Substitutions in a nanobody designed against a clostridial phosphoesterase

The target was a phosphoesterase from Clostridia, possibly a single domain of it: MKLCILSDSHGNEHLVETILMHEQPDMALFLGDGIRDILYTAERLGIPYFALAGNCDIMASAPHERLLILDQKRILMTHGHAYRVKDGLSRLKEYAVQQRADIVLYGHTHLAYAEWYDGCLYLCPGSADRRGSSYALLTLQDGAVRYDFHTME

The starting nanobody, numbered sequentially along its chain, was: QVKLEESGGGLVQAGGSLRLSCAASERTVSTYAMAWFRQAPGAEREFVAVIDWSGKSTYYADSVKGRFTISRDNAKVTVYLQMNNLKREDTAVYFCAVSGHPGMVVFESEYAYWGQGTQVTVSS

Modelled complex:
Amino acid sequence: MKLCILSDSHGNEHLVETILMHEQPDMALFLGDGIRDILYTAERLGIPYFALAGNCDIMASAPHERLLILDQKRILMTHGHAYRVKDGLSRLKEYAVQQRADIVLYGHTHLAYAEWYDGCLYLCPGSADRRGSSYALLTLQDGAVRYDFHTME
Amino acid sequence: QVKLEESGGGLVQAGGSLRLSCAASERTVSTYAMAWFRQAPGAEREFVAVIDWSGKSTYYADSVKGRFTISRDNAKVTVYLQMNNLKREDTAVYFCAVSGHPGMVVFESEYAYWGQGTQVTVSS
């Protein structure tokens, strides 16, 4: 299963559409701050998706976090603001352990980053808001988890 | 409006079995994930099991794995929970819930429609 992980597009619907058309993922996961950029785009392209509202999505009714089950993995999606991820991941890690997450996807920092901590993958795709912006691909297959960072110009 | 009607609860001795059913009023529910939650007296409502829109994928809370089986019949727009080898700890009100998504989600805040609940009581 190929997942496209996007965040912080801040009105750049065209870039989000271009990424999704190029990657043709099985599912898109959007981590907030530009939720409008994926809502109709993913539906128009026929790509299943889950989206969060970020701290800048003031009119959105979508949740700020979700816990998904994909390939028997517990995947915590959060925008990250509530856990002050710009100041480090310790608060998010504490919550993720409480939730027994296998994978934690967060946004807000605009910095592509990944680490393994205590058997859990923590990943931020960066921002999809400008030329040279980043996104991530997450591959789930037979219990294996693989990720790659990409840019689109 | 979606309405959910649970049935099959009752009193059972420890080690026994029950089968819960939940019928939905709207055909569109067959395109969404369906779940069971439960609430013991004085406790927060907790996740039990979820099944995706197609019925192909399921996920269980650790406390019920191997004892409970979730299934669905999309022609009847109904989800089931087969509960085997029941324990006193399984005593709770069981709620059927429907999300707004075809995929499996765990947080109760993801679930838009809820049944009124059916009581399951396991005696020693």

All structures, and every gain, loss or lack of effect described here, were estimated by computation rather than measured.

Round 1 changed binder serine 57 to glutamate in CDR2 and valine 106 to leucine in CDR3. The variant scored above the starting design and became the reference. Position 57 had no persistent target contact with either side chain. Leu106, like the valine, formed a backbone hydrogen bond with target Leu67 and packed against Leu67 and Ile69. The longer leucine may have fitted this hydrophobic strand better, but the unchanged contacts did not establish the cause.

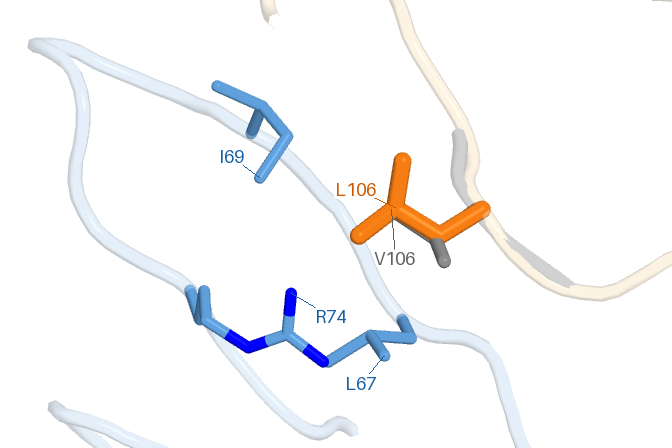
Binder valine 106 to leucine near target Leu67, Ile69 and Arg74, with the old side chain gray, the new one orange and target residues blue. These views use one predicted model apiece and draw its polar contacts as dashes; only those that persist from model to model count as bonds in the text.

Round 2 combined histidine 101 to phenylalanine with phenylalanine 107 to leucine, both in CDR3, and was far inferior to the reference by the score. His101 had rested against target Phe50 and hydrogen-bonded to the backbone of Tyr49, a bond that a phenylalanine side chain cannot make. Phe107 had spanned target Glu65, Arg66, Leu67, Leu76 and Gln99. The variant could not be placed reliably on the target, so its own contacts were unknown.

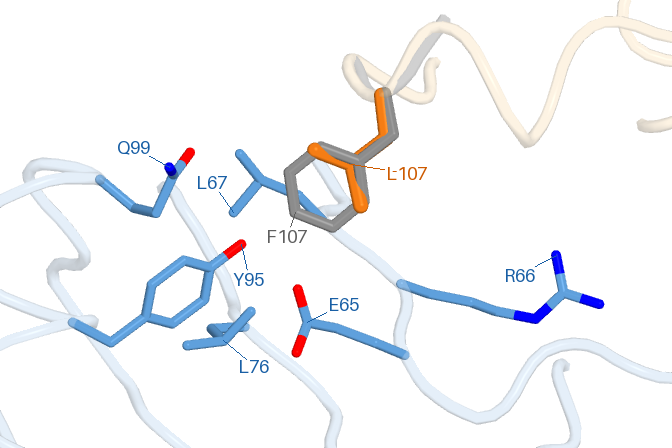
Binder phenylalanine 107 to leucine near target Glu65, Arg66, Leu67, Leu76, Tyr95 and Gln99.

In round 3, threonine 58 to glycine in CDR2 accompanied phenylalanine 107 to leucine. The pair was predicted to destabilize the complex greatly. Thr58 had hydrogen-bonded through its backbone to target Gln72, which Gly58 only grazed. Leu107 still met target Glu65, Arg66 and Leu67 but no longer reached Leu76 or Gln99. The smaller side chain probably underfilled this site, although the flexible glycine could also have contributed.

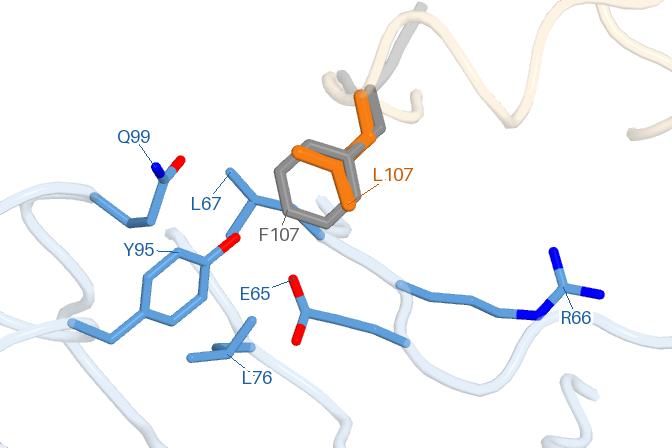
Binder phenylalanine 107 to leucine beside target Glu65, Arg66, Leu67, Leu76, Tyr95 and Gln99.

Round 4 introduced tyrosine 59 to glutamine in CDR2 and histidine 101 to tyrosine, and scored far below the reference. Tyr59 had lain against target Ile69 and Arg74, where a flat ring suits both the aliphatic and the guanidinium group. Glutamine removed that ring, while tyrosine enlarged the one beside target Phe50. With no dependable binding mode, neither explanation could be checked.

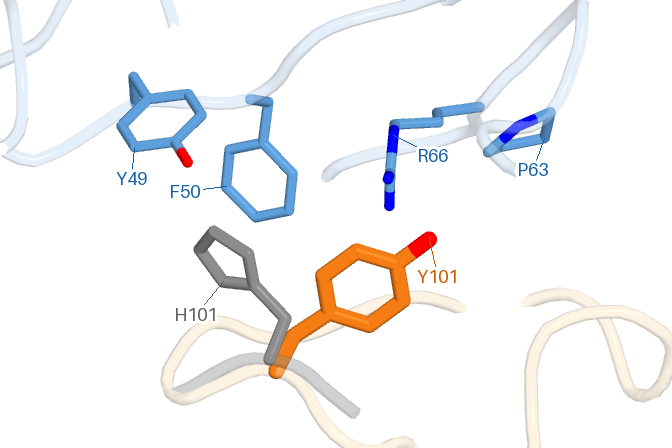
Binder histidine 101 to tyrosine, overlaid on the earlier design's pose, near target Tyr49, Phe50, Pro63 and Arg66.

Round 5 paired threonine 31 to arginine in CDR1 with glycine 103 to tyrosine in CDR3. The result was superior by the score and became the new reference. Position 31 made no lasting target contact before or after. Gly103 had only brushed target Phe50, whereas Tyr103 packed against Met27, Pro48 and Phe50. Covering this nonpolar patch with an aromatic ring was the likeliest source of the gain, though the substitution was not tested alone.

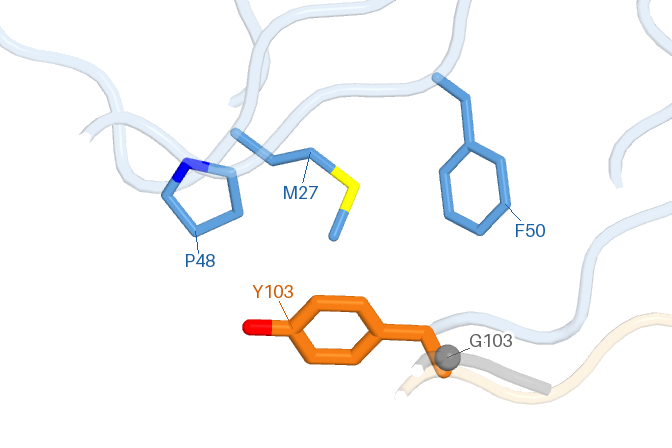
Binder glycine 103 to tyrosine near target Met27, Pro48 and Phe50.

Round 6 changed threonine 28 to lysine and serine 30 to isoleucine in CDR1, and valine 105 to alanine in CDR3. Together these were predicted to stabilize the complex, and all three entered the reference. Neither CDR1 position engaged the target consistently in either design. Val105 had packed against target Phe50, while Ala105 made only glancing contact with Leu67 and Leu68. The contacts offered no clear reason for the improvement.

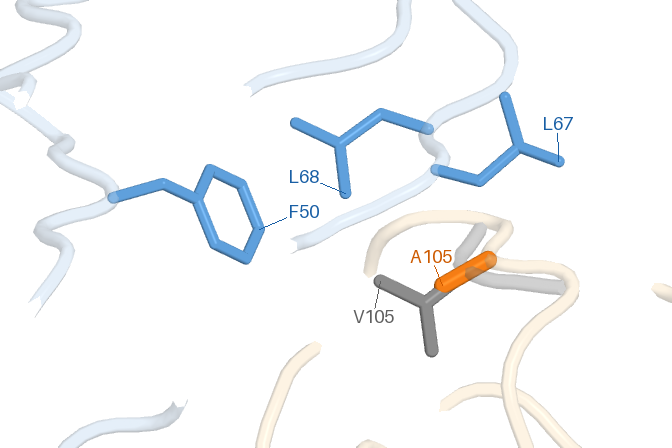
Binder valine 105 to alanine near target Phe50, Leu67 and Leu68.

With tyrosine 59 to aspartate and leucine 106 to aspartate, round 7 scored far below the reference. Both original residues had covered target Ile69, and Tyr59 had also hydrogen-bonded to Arg74. No reliable arrangement of the complex emerged. Carboxylates are costly to bury against hydrocarbon, and the nearby target Arg74 apparently did not compensate.

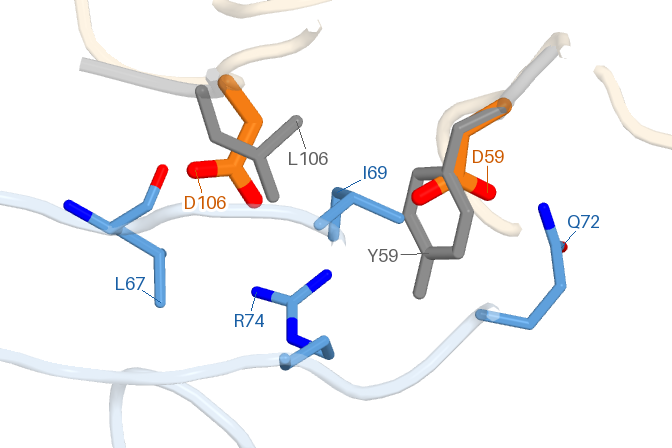
Binder leucine 106 to aspartate and tyrosine 59 to aspartate, overlaid on the earlier design's pose, near target Leu67, Ile69, Gln72 and Arg74.

Round 8 tested histidine 101 to glutamate and serine 109 to leucine, both in CDR3, and was markedly inferior by the score. Glu101 still lay against target Phe50, and Leu109 lost the serine's marginal contact with target Glu65. These small contact changes did not account for so large a drop, although an acidic group is plausibly a poorer partner than histidine for an aromatic ring.

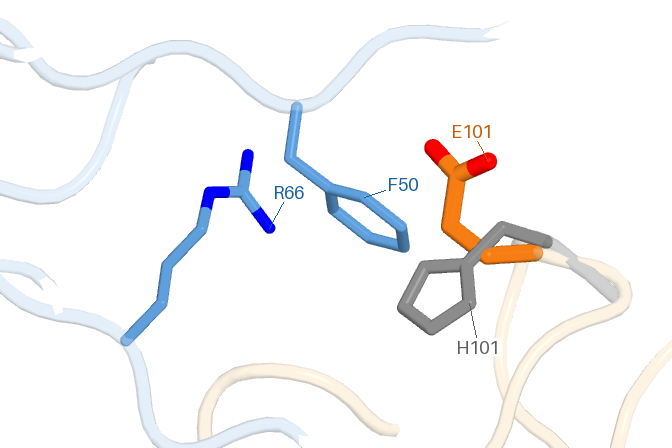
Binder histidine 101 to glutamate near target Phe50 and Arg66.

Alanine 105 to proline and leucine 106 to tyrosine, in round 9, were predicted to destabilize the complex substantially. Pro105 stayed at the fringe of target Leu67 and Leu68. Tyr106 kept the leucine's backbone bond and packing and also reached target Arg74. However, binder Phe107 lost its packing against target Glu65 and Leu76, suggesting that the bulky ring or the rigid proline had displaced this neighbor.

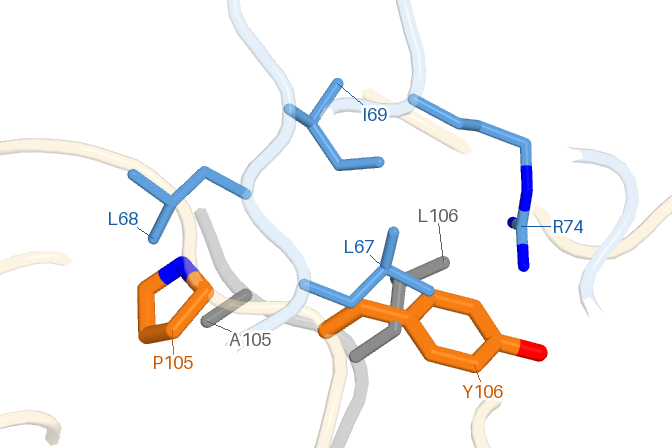
Binder leucine 106 to tyrosine and alanine 105 to proline near target Leu67, Leu68, Ile69 and Arg74.

Round 10 changed alanine 105 to glutamate and leucine 106 back to valine, and the variant scored below the reference. Val106 preserved the contacts with target Leu67 and Ile69. Glu105 gained a salt bridge with target Arg66 and packing against Leu68. Binder Glu110 stopped packing against Arg66 and met target Pro63, while binder Asp62 gained packing against target Arg100. The two glutamates may have competed for one arginine, or the return to valine may have undone an earlier gain.

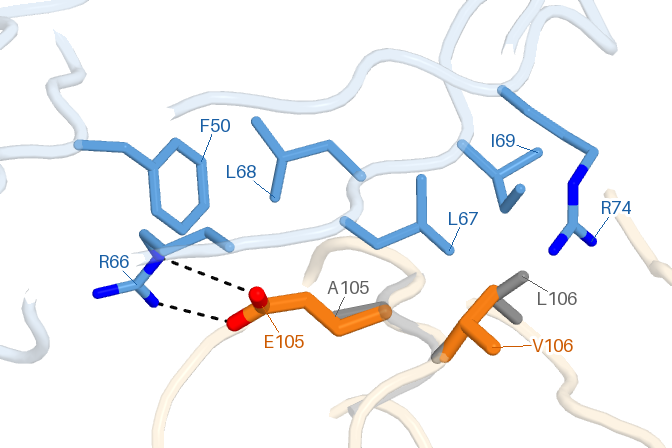
Binder leucine 106 to valine and alanine 105 to glutamate near target Phe50, Arg66, Leu67, Leu68, Ile69 and Arg74.

Round 11 carried tyrosine 59 to threonine and leucine 106 to alanine, and was inferior by the score. Thr59 scarcely reached target Ile69 and Arg74 and lacked the tyrosine's hydrogen bond. Ala106 retained the backbone bond and packing at target Leu67 but lost Ile69, and binder Thr58 lost its bond to target Gln72. New packing of binder Asp62 against target Arg100, and of binder Tyr103 against target Leu70, seemingly did not offset these losses.

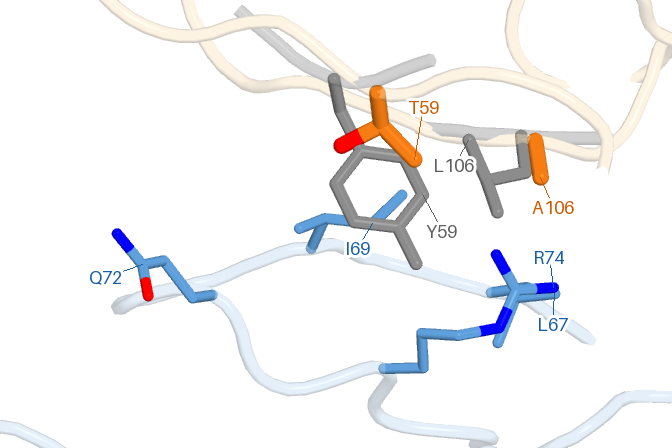
Binder leucine 106 to alanine and tyrosine 59 to threonine near target Leu67, Ile69, Gln72 and Arg74.

In round 12, phenylalanine 107 to isoleucine and glutamate 110 to tyrosine in CDR3 gave a variant that scored far below the reference. Its position on the target was uncertain. The substitutions removed both the broad ring that had reached target Leu76 and Gln99 and the charge that had formed a salt bridge with target Arg66. Either loss could have been responsible.

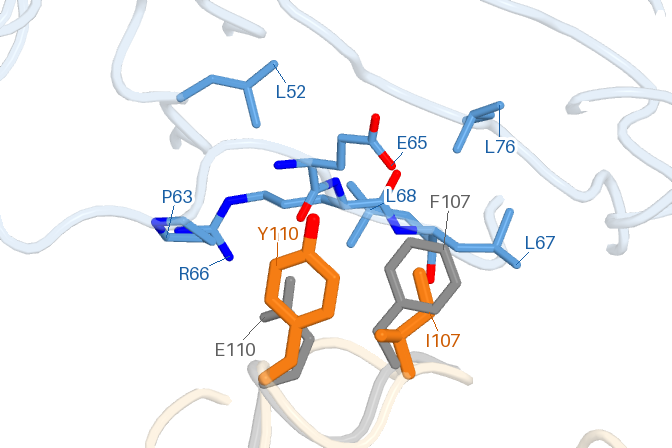
Binder phenylalanine 107 to isoleucine and glutamate 110 to tyrosine, overlaid on the earlier design's pose, near target Pro63, Glu65, Arg66, Leu67 and Leu76.

Round 13 joined histidine 101 to lysine with methionine 104 to phenylalanine in CDR3, and proved far inferior by the score. Met104 had packed against target Ile69 and formed a backbone hydrogen bond with it. No trustworthy binding mode was found for the variant. A rigid ring might have disturbed that pairing, and lysine might have been a poor replacement for histidine beside target Phe50, near the positive Arg66.

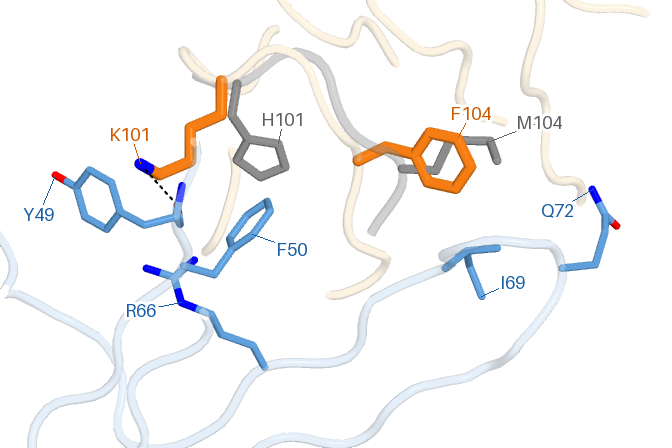
Binder methionine 104 to phenylalanine and histidine 101 to lysine near target Tyr49, Phe50, Arg66, Ile69 and Gln72.

For round 14, tyrosine 59 to asparagine and histidine 101 to phenylalanine were predicted to destabilize the complex strongly. Phe101 maintained the packing against target Phe50. Asn59 kept contact with target Ile69 but lost Arg74, and binder Thr58 again lost its bond to target Gln72, although binder Tyr103 gained contact with target Leu70. This pointed to a loosened CDR2, without excluding a cost at position 101.

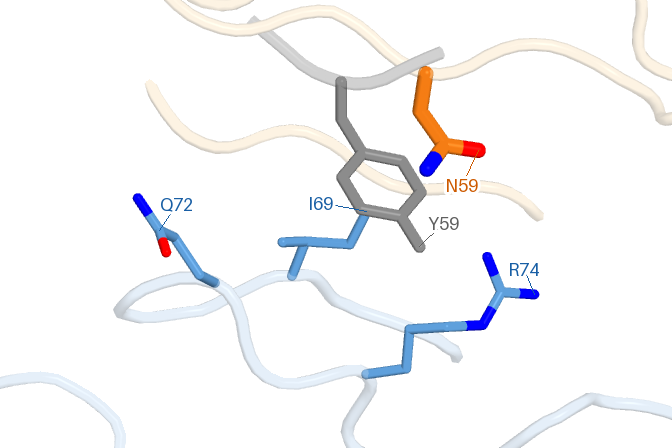
Binder tyrosine 59 to asparagine near target Ile69, Gln72 and Arg74.

Round 15 changed threonine 58 to glutamine, tyrosine 59 to alanine and serine 109 to leucine, and scored below the reference. Gln58 lost the bond to target Gln72, Ala59 retained only a trace of contact with target Ile69, and Leu109 made no sustained contact. Binder Tyr103 again picked up target Leu70, but the loss of CDR2 contacts probably outweighed this.

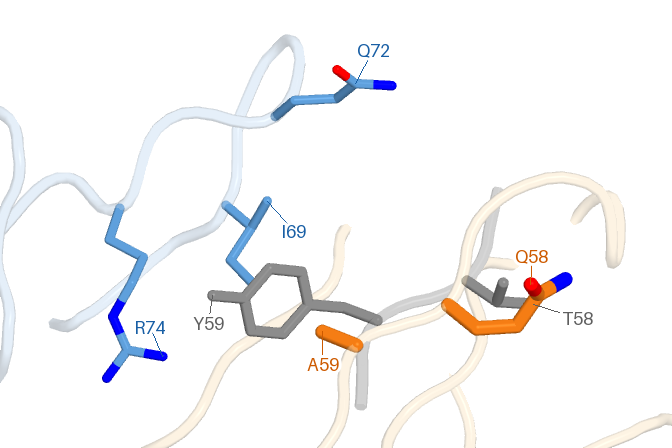
Binder tyrosine 59 to alanine and threonine 58 to glutamine near target Ile69, Gln72 and Arg74.

Round 16 combined tyrosine 59 to glutamine, leucine 106 to tyrosine and phenylalanine 107 to tyrosine. It was far inferior by the score, and the complex could not be modelled with confidence. Both residues covering target Ile69 in this set had been replaced, and a hydroxyl had been added to the ring that met target Leu67 and Leu76. The three effects could not be separated.

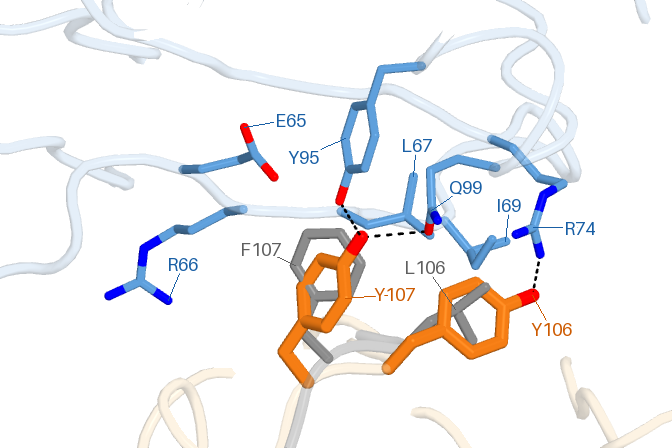
Binder phenylalanine 107 to tyrosine and leucine 106 to tyrosine near target Glu65, Arg66, Leu67, Ile69, Arg74, Tyr95 and Gln99.

The best design overall came from round 6. It carried Lys28, Ile30, Arg31, Glu57, Tyr103, Ala105 and Leu106, scored far above the starting nanobody and had a confidently predicted interface. Its sequence was: QVKLEESGGGLVQAGGSLRLSCAASERKVIRYAMAWFRQAPGAEREFVAVIDWSGKETYYADSVKGRFTISRDNAKVTVYLQMNNLKREDTAVYFCAVSGHPYMALFESEYAYWGQGTQVTVSS

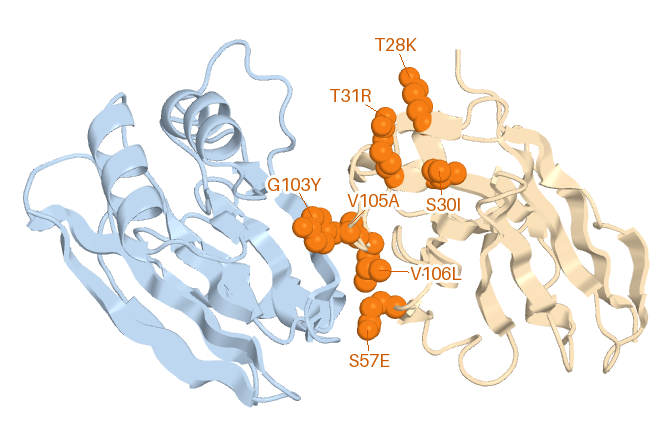
The final complex, with the target pale blue, the binder pale orange and side chains that differ from the start as orange spheres.

The predictions favored a CDR3 that paired with the target strand through backbone bonds from Met104 to Ile69 and from Leu106 to Leu67, with medium-sized hydrophobic side chains at both positions and a small alanine between them. Around this pairing they favored binder rings: Phe107 reaching target Leu76 and Gln99, Tyr103 over Met27, Pro48 and Phe50, His101 against Phe50, and Tyr59 across Ile69 and Arg74. Binder Asp62 in the framework and Glu110 supplied negative charges for target Arg100 and Arg66, and the Thr58 backbone held target Gln72.

Every variant that replaced binder Tyr59, His101 or Phe107 scored lower, although each carried other substitutions too. The predictions also argued against charged, bulky or very small residues at position 106, and against proline or glutamate at 105, with the same caveat. Added contacts did not help when established ones were lost.